Fitting an antibody to a basic patch on ribosomal protein L7

A surface rich in arginine and lysine poses a chemical puzzle. These side chains end in positive charges, but their stems are greasy, and here they lie among hydrophobic residues and exposed backbone. At any position a binder might offer an acid, a nonpolar surface or a hydrogen bond. The target is 50S ribosomal protein L7 from the Terrabacteria group, and the binder is an antibody Fv. All structures and effects on binding here are model predictions, untested by experiment.

Target: MSKHVPERMCVACRRRRPKGELLRLLLTTAGVEIDPTGKKPGRGAYVCKDSPECWEEKKLRRFAKGQAKALSEALRAFFA

Starting antibody: VH: QVQLQESGAEVMKPGASVKISCKATGYKIEDYPMEWMKQRPGGGLEYIGEIHLYIGFIYYNEKFKGKATFTADTSSNTAYMQLSSLTSEDSAVYYCARGDHDDDYWGQGTTLTVSS VL: DIELTQSPATLSVTPGDSVSLSCRASQSISDVLHWYQQKSHEPPRLLIKYADTLESGIPSRFSGSGSGTDFTLSINSVETEDFGMYFCGQDFKYPTTFGGGTKLEIK

Folding the sequences together gives this model.
């Protein structure tokens, strides 16, 4: 029997998806970090793992602001 | 098409509180961060902080912790900043701005005068 | 906090001159530096984003350059409507900070 899997909203496309289909991001005062294990403390945001359109700088700006370009590059590198 | 309309100028006494509104049209405020800035006479800009309704994140510049409080009402598409315990140092123009830098949208500014 | 130091504080020029305004960051901010123009009694207006990208609707006589800590706003052949205040701002790290401004005035 599968457990109910919590859903989260992708910050780029705004779709609600099972948490396992999303990569966790941390927004901190030091910047945005990728948290692939999901275990780091802090307030998390999420982005789709399987949708390169969600890694586009423009779609990340409303979340990451001036860090959106660096985040886009990091996500593309992470999933490369 | 996108506009940020701030509430009108305010004249307040020291020790009071004021709530400045920023009504957005042309987009939903939960979709983008909203930044707040202070500009005193002499022209310097200070960042007060920002609210990200979508992710439930609020950041206050350390200088303004305890002074400024951000709220929002999604049903009226309006962001608010409350300033408490007003002093003459709070006399300034206050701006709201959409914080994504993909497009440039600022409120017209709200002049606050704190006088005895 | 990341400090942005603008120089000069005031730049007096004749229309038609070409000018450069400097903004220096206290630590590397990559290309995450934005330039704003502000005229009296108006909100700031974005001119250049991410160091070198011209905002839509801004005349091509404006350009930006730099990366890391040293940034320049250039105006080729200043026009009378260009006089006013210019600020740089960074949002690479919290808190967002602004430079002190450069006043561009008629000589």
């Amino acid at each position: 029997m599968s457990k109910h899997v919590p859903e989260r909203m992708c910050v780029a496309c705004r779709r609600r998806r099972p948490k396992g289909e999303l990569l966790r991001l941390l927004l901190t005062t030091a910047g945005v970090e990728i948290d692939p294990t999901g275990k780091k403390p802090g307030r998390g945001a999420y982005v789709c793992k399987d949708s390169p359109e969600c890694w586009e700088e423009k779609k990340l700006r409303r979340f990451a602001k001036g860090q959106a370009k660096a985040l886009s590059e990091a996500l593309r590198a992470f999933f490369a | 098409q996108v506009q940020l309309q701030e509430s009108g100028a305010e004249v307040m006494k020291p020790g009071a509180s004021v709530k400045i509104s920023c009504k957005a049209t042309g987009y939903k405020i939960e979709d983008y961060p909203m930044e707040w800035m202070k500009q005193r006479p002499g022209g310097g800009l200070e960042y007060i902080g920002e609210i990200h309704l979508y992710i439930g994140f609020i950041y206050y510049n350390e200088k303004f912790k305890g002074k400024a409080t951000f709220t929002a009402d999604t049903s009226s598409n309006t962001a608010y900043m409350q300033l408490s315990s007003l002093t003459s140092e709070d006399s300034a123009v206050y701006y709201c701005a959409r914080g994504d830098h993909d497009d440039d949208y600022w409120g017209q500014g709200t002049t606050l005068t704190v006088s005895s | 906090d990341i400090e942005l130091t603008q120089s000069p504080a005031t730049l007096s020029v004749t229309p038609g001159d070409s000018v450069s305004l400097s903004c220096r960051a206290s630590q590397s901010i990559s290309d995450v530096l934005h330039w704003y123009q502000q005229k009296s009694h108006e909100p700031p207006r974005l001119l250049i984003k991410y160091a070198d990208t011209l905002e839509s609707g801004i005349p091509s006589r404006f350009s930006g350059s730099g990366s890391g800590t040293d940034f320049t706003l250039s105006i080729n052949s200043v026009e009378t409507e260009d006089f006013g205040m210019y600020f740089c701002g960074q949002d690479f790290k919290y808190p967002t900070t602004f430079g002190g401004g450069t006043k561009l005035e008629i000589k």

Residues are numbered sequentially along each chain, not by an antibody convention. Each mutant is built on the best design so far and compared with it.

Problem: What follows from heavy-chain Y32D in CDR-H1 together with heavy-chain Y54F in CDR-H2?

Solution: The calculation disfavors the pair. Originally Y32 rests against target R62, while Y54 lies on target M9 and V11 and hydrogen-bonds to the M9 backbone. The swaps remove a ring and a hydroxyl, respectively, but the mutant cannot be placed reliably, and either could be responsible.

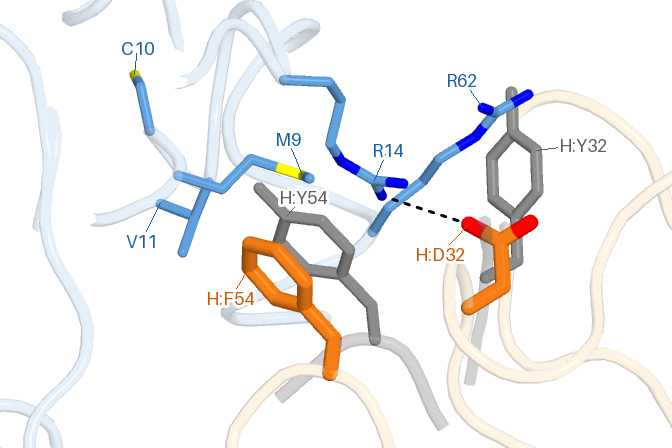
Heavy-chain Y32D and Y54F with target M9, V11, R14 and R62; old side chains are gray, new ones orange and target residues blue. Throughout, dashed lines are the polar contacts of just the one model drawn; only those that persist from model to model count as bonds in the text.

Problem: How does heavy-chain F57M in CDR-H2 fare alongside heavy-chain D102W in CDR-H3?

Solution: This mutant is computed to be unfavorable, and its placement is uncertain. F57 covers target L27, and D102 forms a salt bridge with target R61. Losing the ring or the charge could each be costly, so the starting design stays.

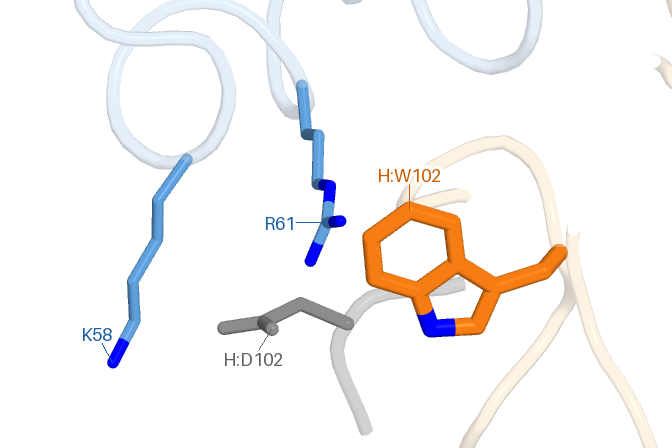
Heavy-chain D102W with target K58 and R61, the mutant overlaid on the earlier pose.

Problem: What does an acid do in CDR-H2, through heavy-chain I55E?

Solution: The swap is disfavored by the calculation, and no dependable binding mode emerges. I55 sits against target L27 and F63. A carboxylate probably pays too much to shed its water beside these hydrophobic residues, despite the target's positive charge.

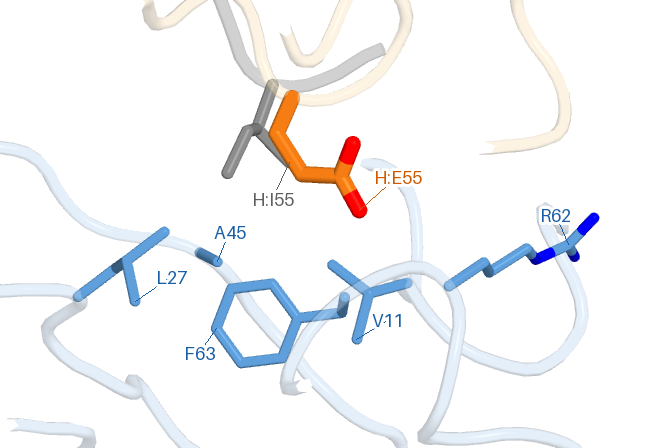
Heavy-chain I55E with target L27 and F63, the mutant overlaid on the earlier pose.

Problem: What happens when heavy-chain D100S takes an acid out of CDR-H3?

Solution: The computed result is about the same. D100 leans on target R61 without a salt bridge, and serine finds no lasting partner. That contact seems to contribute little at this stage, and D100 is retained.

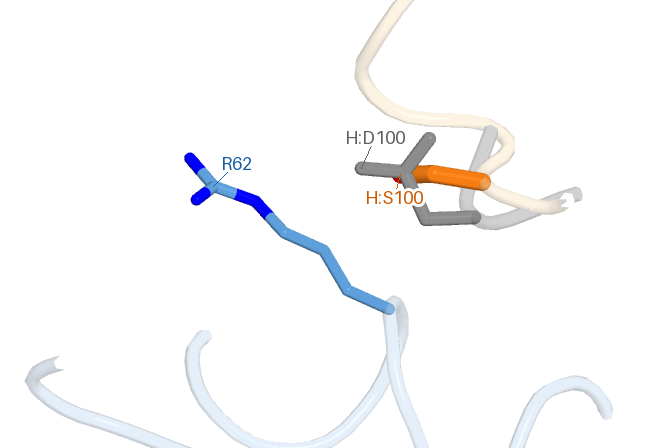
Heavy-chain D100S with target R62, the old binder overlaid on the new pose.

Problem: What comes of heavy-chain I55N combined with heavy-chain G99E in CDR-H3?

Solution: The calculation favors this mutant, which becomes the best design so far. Position 55 trades packing on target L27 and F63 for hydrogen bonds, from its backbone to target R43 and to the backbone of target G44. A neutral amide plausibly meets these polar groups without glutamate's burial cost. Position 99 only grazes target K65 before and after. Heavy-chain P33 leaves target R62, and heavy-chain Y54 loses its backbone bond to target M9. Neither swap can be credited alone, and both are carried forward.

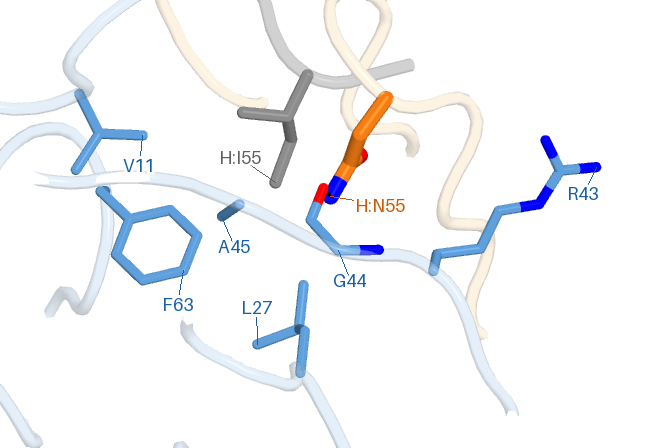
Heavy-chain I55N with target L27, R43, G44 and F63.

Problem: What is the effect of light-chain V32Y in CDR-L1?

Solution: It is computed to be favorable and is kept. Valine touches only target G66, whereas tyrosine spreads over target R61, K65 and G66 and hydrogen-bonds to the K65 backbone. The ring likely suits the long stems and the flat glycine. Heavy-chain D31 also gains a salt bridge with target R16, although heavy-chain E50 loses its bridge to target K65 and light-chain Y94 leaves target T29.

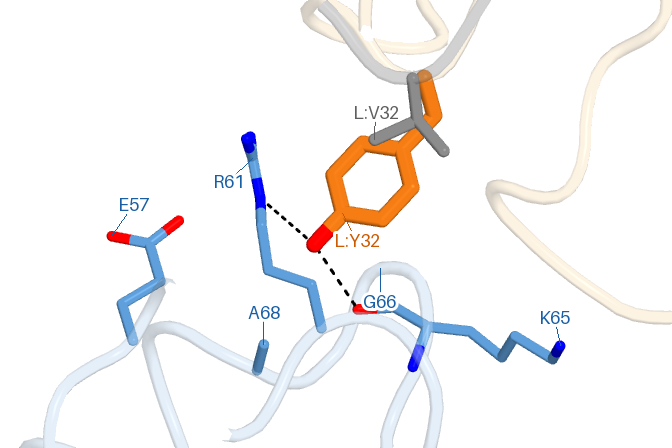
Light-chain V32Y with target R61, K65 and G66, the old binder overlaid on the new pose.

Problem: How do heavy-chain G56W in CDR-H2 and light-chain Y32N perform together?

Solution: They are disfavored by the calculation. Tryptophan, like glycine, merely brushes target R43. Asparagine gives up the tyrosine's packing and hydrogen bond, hardly reaching target K65 and G66. The contacts lost in the previous mutant return but apparently do not compensate. The missing ring is the likelier cause, though tryptophan may contribute.

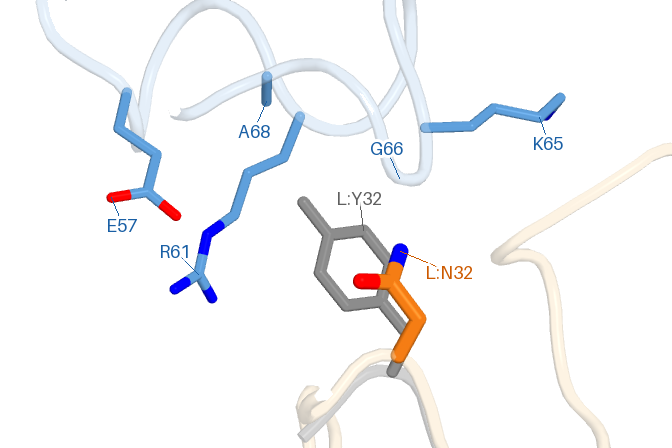
Light-chain Y32N with target R61, K65 and G66.

Problem: What does heavy-chain E50Y do in CDR-H2?

Solution: The swap is computed to be unfavorable. E50 now only skims target K65, and tyrosine makes no persistent contact. The rest of the loop shifts: heavy-chain Y54 leaves target V11 for E7, R8 and R16, heavy-chain N55 loses target G44, and heavy-chain F57 loses target T29. The bulky ring may disturb how the loop sits.

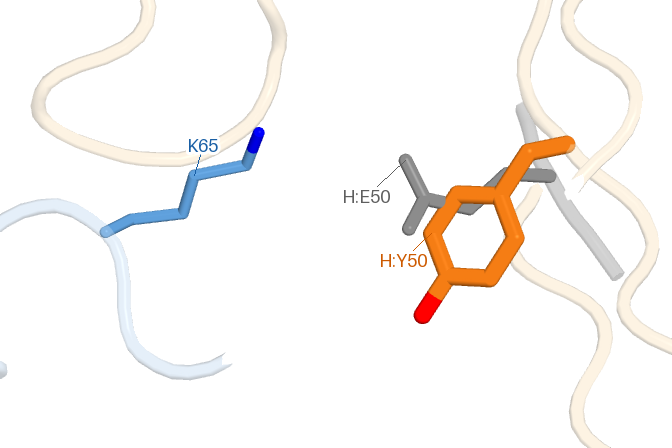
Heavy-chain E50Y with target K65.

Problem: What results from heavy-chain F57H with heavy-chain E99N?

Solution: The calculation finds little difference, so neither is adopted. F57 spans target L27, T28 and T29, while histidine only brushes target R43. E99, which by now engages target R62 through a salt bridge and a backbone hydrogen bond, keeps only the latter as asparagine. The contacts do not explain why these losses cost so little.

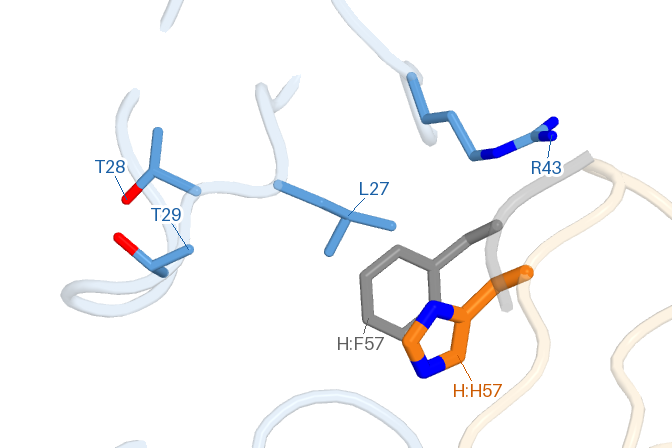
Heavy-chain F57H with target L27, T28, T29 and R43.

Problem: How does heavy-chain Y54F behave when paired with heavy-chain E99R?

Solution: The pair is computed to be roughly neutral and is not kept. Phenylalanine stays on target M9 and V11 but loses A45, and heavy-chain F57 slips off target T29. Arginine puts a like charge beside target R62 yet retains the backbone bond. In this background, both the hydroxyl at 54 and the acid at 99 appear dispensable.

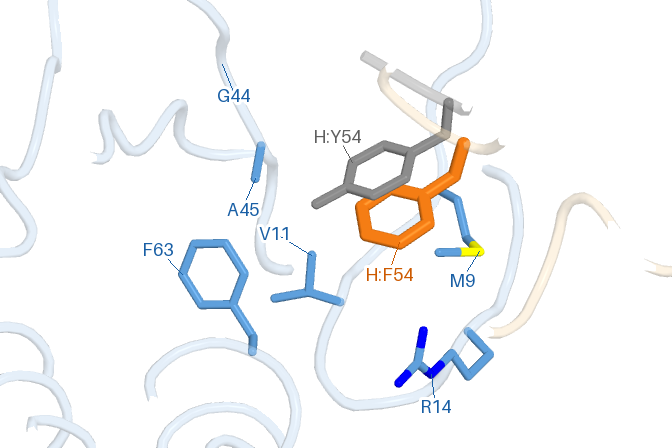
Heavy-chain Y54F with target M9, V11 and A45.

Problem: What about heavy-chain E99I alone?

Solution: Again the calculation shows no clear preference, and E99 stays. The salt bridge with target R62 disappears, the backbone bond persists, and heavy-chain F57 loses target L27 and T29. This single swap supports the inference that charge at 99 matters little.

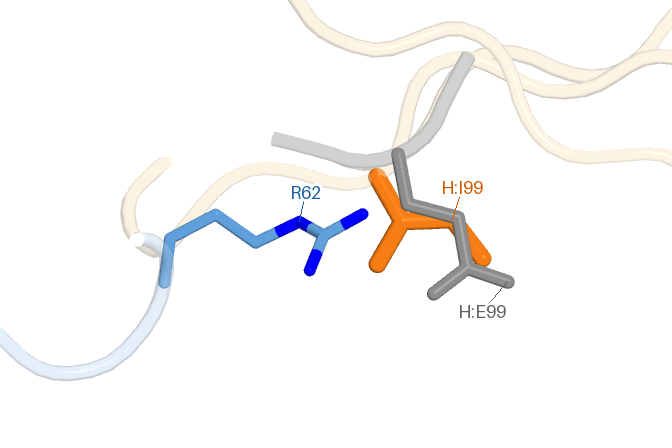
Heavy-chain E99I with target R62.

Problem: What does light-chain F92L do in CDR-L3?

Solution: It is strongly disfavored by the calculation. Both residues lie against target G66 and share a backbone-to-backbone hydrogen bond with it, while farther away heavy-chain N55 loses its bond to target G44. The local contacts do not account for so large an effect. Perhaps a flat ring seats the loop better than a branched chain.

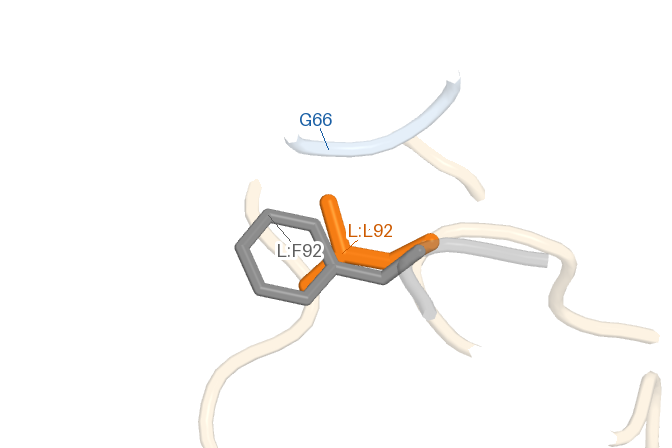
Light-chain F92L with target G66.

Problem: How does light-chain Y50F in CDR-L2 fare with light-chain Y94M in CDR-L3?

Solution: The combination is computed to be unfavorable. Position 50 still rests on target R61, but methionine largely loses the tyrosine's contact with target K65. That loss is the visible suspect, though the missing hydroxyl at 50 could also matter.

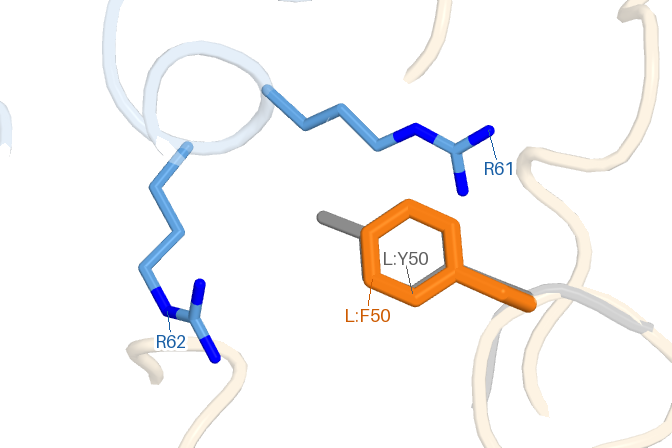
Light-chain Y50F with target R61 and R62.

Problem: What follows from heavy-chain P33I in CDR-H1 together with heavy-chain E99P?

Solution: The calculation strongly favors this mutant, making it the best design so far. Position 33 stays marginal, grazing target R62 and F63 instead of R14 and R62. P99 packs against target R62 in place of the salt bridge and backbone bond. Elsewhere, the backbone of heavy-chain E30 bonds to target R16, heavy-chain E50 regains its bridge to target K65, and heavy-chain N55 settles against target R43. Proline restricts the backbone, so removing one and adding another may reshape the loops, though the two effects cannot be separated.

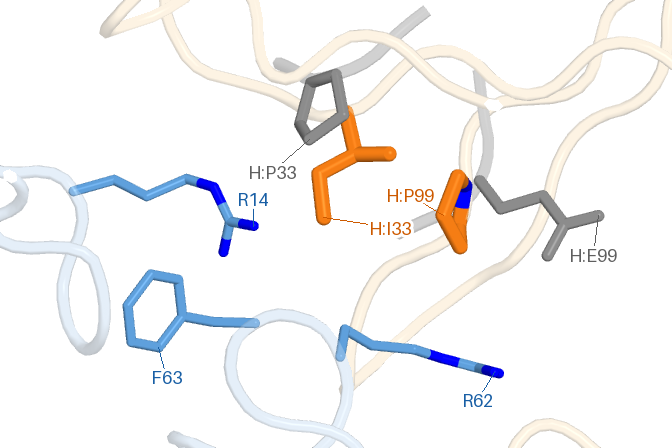
Heavy-chain P33I and E99P with target R14, R62 and F63.

Problem: What do light-chain D31E in CDR-L1 and light-chain F92Y do together?

Solution: The computed outcome is essentially unchanged, and neither is adopted. Glutamate keeps the salt bridge with target R61 and adds packing, but approaches the like charge of target E57, so gain and cost may cancel. Y92 preserves the contacts with target G66, consistent with a preference for a ring. Light-chain Y50 gains a hydrogen bond to target R62.

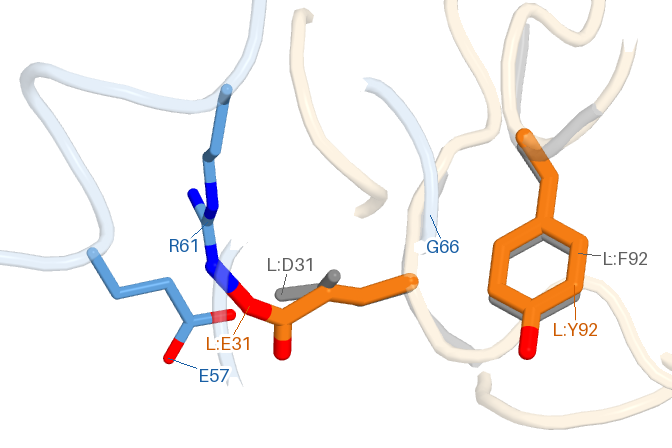
Light-chain D31E and F92Y with target E57, R61 and G66.

The best design overall carries heavy-chain P33I, I55N and G99P and light-chain V32Y. It is computed to be far more favorable than the start, with a confidently modelled interface.

Final antibody: VH: QVQLQESGAEVMKPGASVKISCKATGYKIEDYIMEWMKQRPGGGLEYIGEIHLYNGFIYYNEKFKGKATFTADTSSNTAYMQLSSLTSEDSAVYYCARPDHDDDYWGQGTTLTVSS VL: DIELTQSPATLSVTPGDSVSLSCRASQSISDYLHWYQQKSHEPPRLLIKYADTLESGIPSRFSGSGSGTDFTLSINSVETEDFGMYFCGQDFKYPTTFGGGTKLEIK

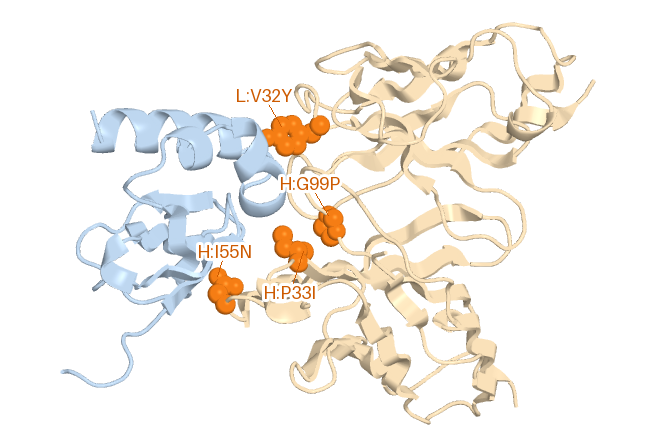
The whole final complex, with the target pale blue, the binder pale orange and side chains that differ from the start as orange spheres.

The predictions favor aromatic rings against target R61 to G66, especially tyrosine at light-chain 32 and phenylalanine or tyrosine at light-chain 92, supported by light-chain Y50 and Y94. On the heavy chain, they favor a neutral amide at 55 beside target R43 and G44, and I33 with P99 near target R62, though these arrive in paired swaps. Heavy-chain Y54 covers target M9 and V11, and F57 covers target L27 to T29, with some apparent tolerance for change.

Acids complete the modelled interface: heavy-chain D31, E50, D100 and D104 meet target R16, K65, R14 and R62, respectively, while light-chain D31 and D91 meet target R61 and R62. Yet an added acid is no sure gain. The predictions argue against glutamate at heavy-chain 55, tyrosine at heavy-chain 50, and giving up the rings at light-chain 32 and 92.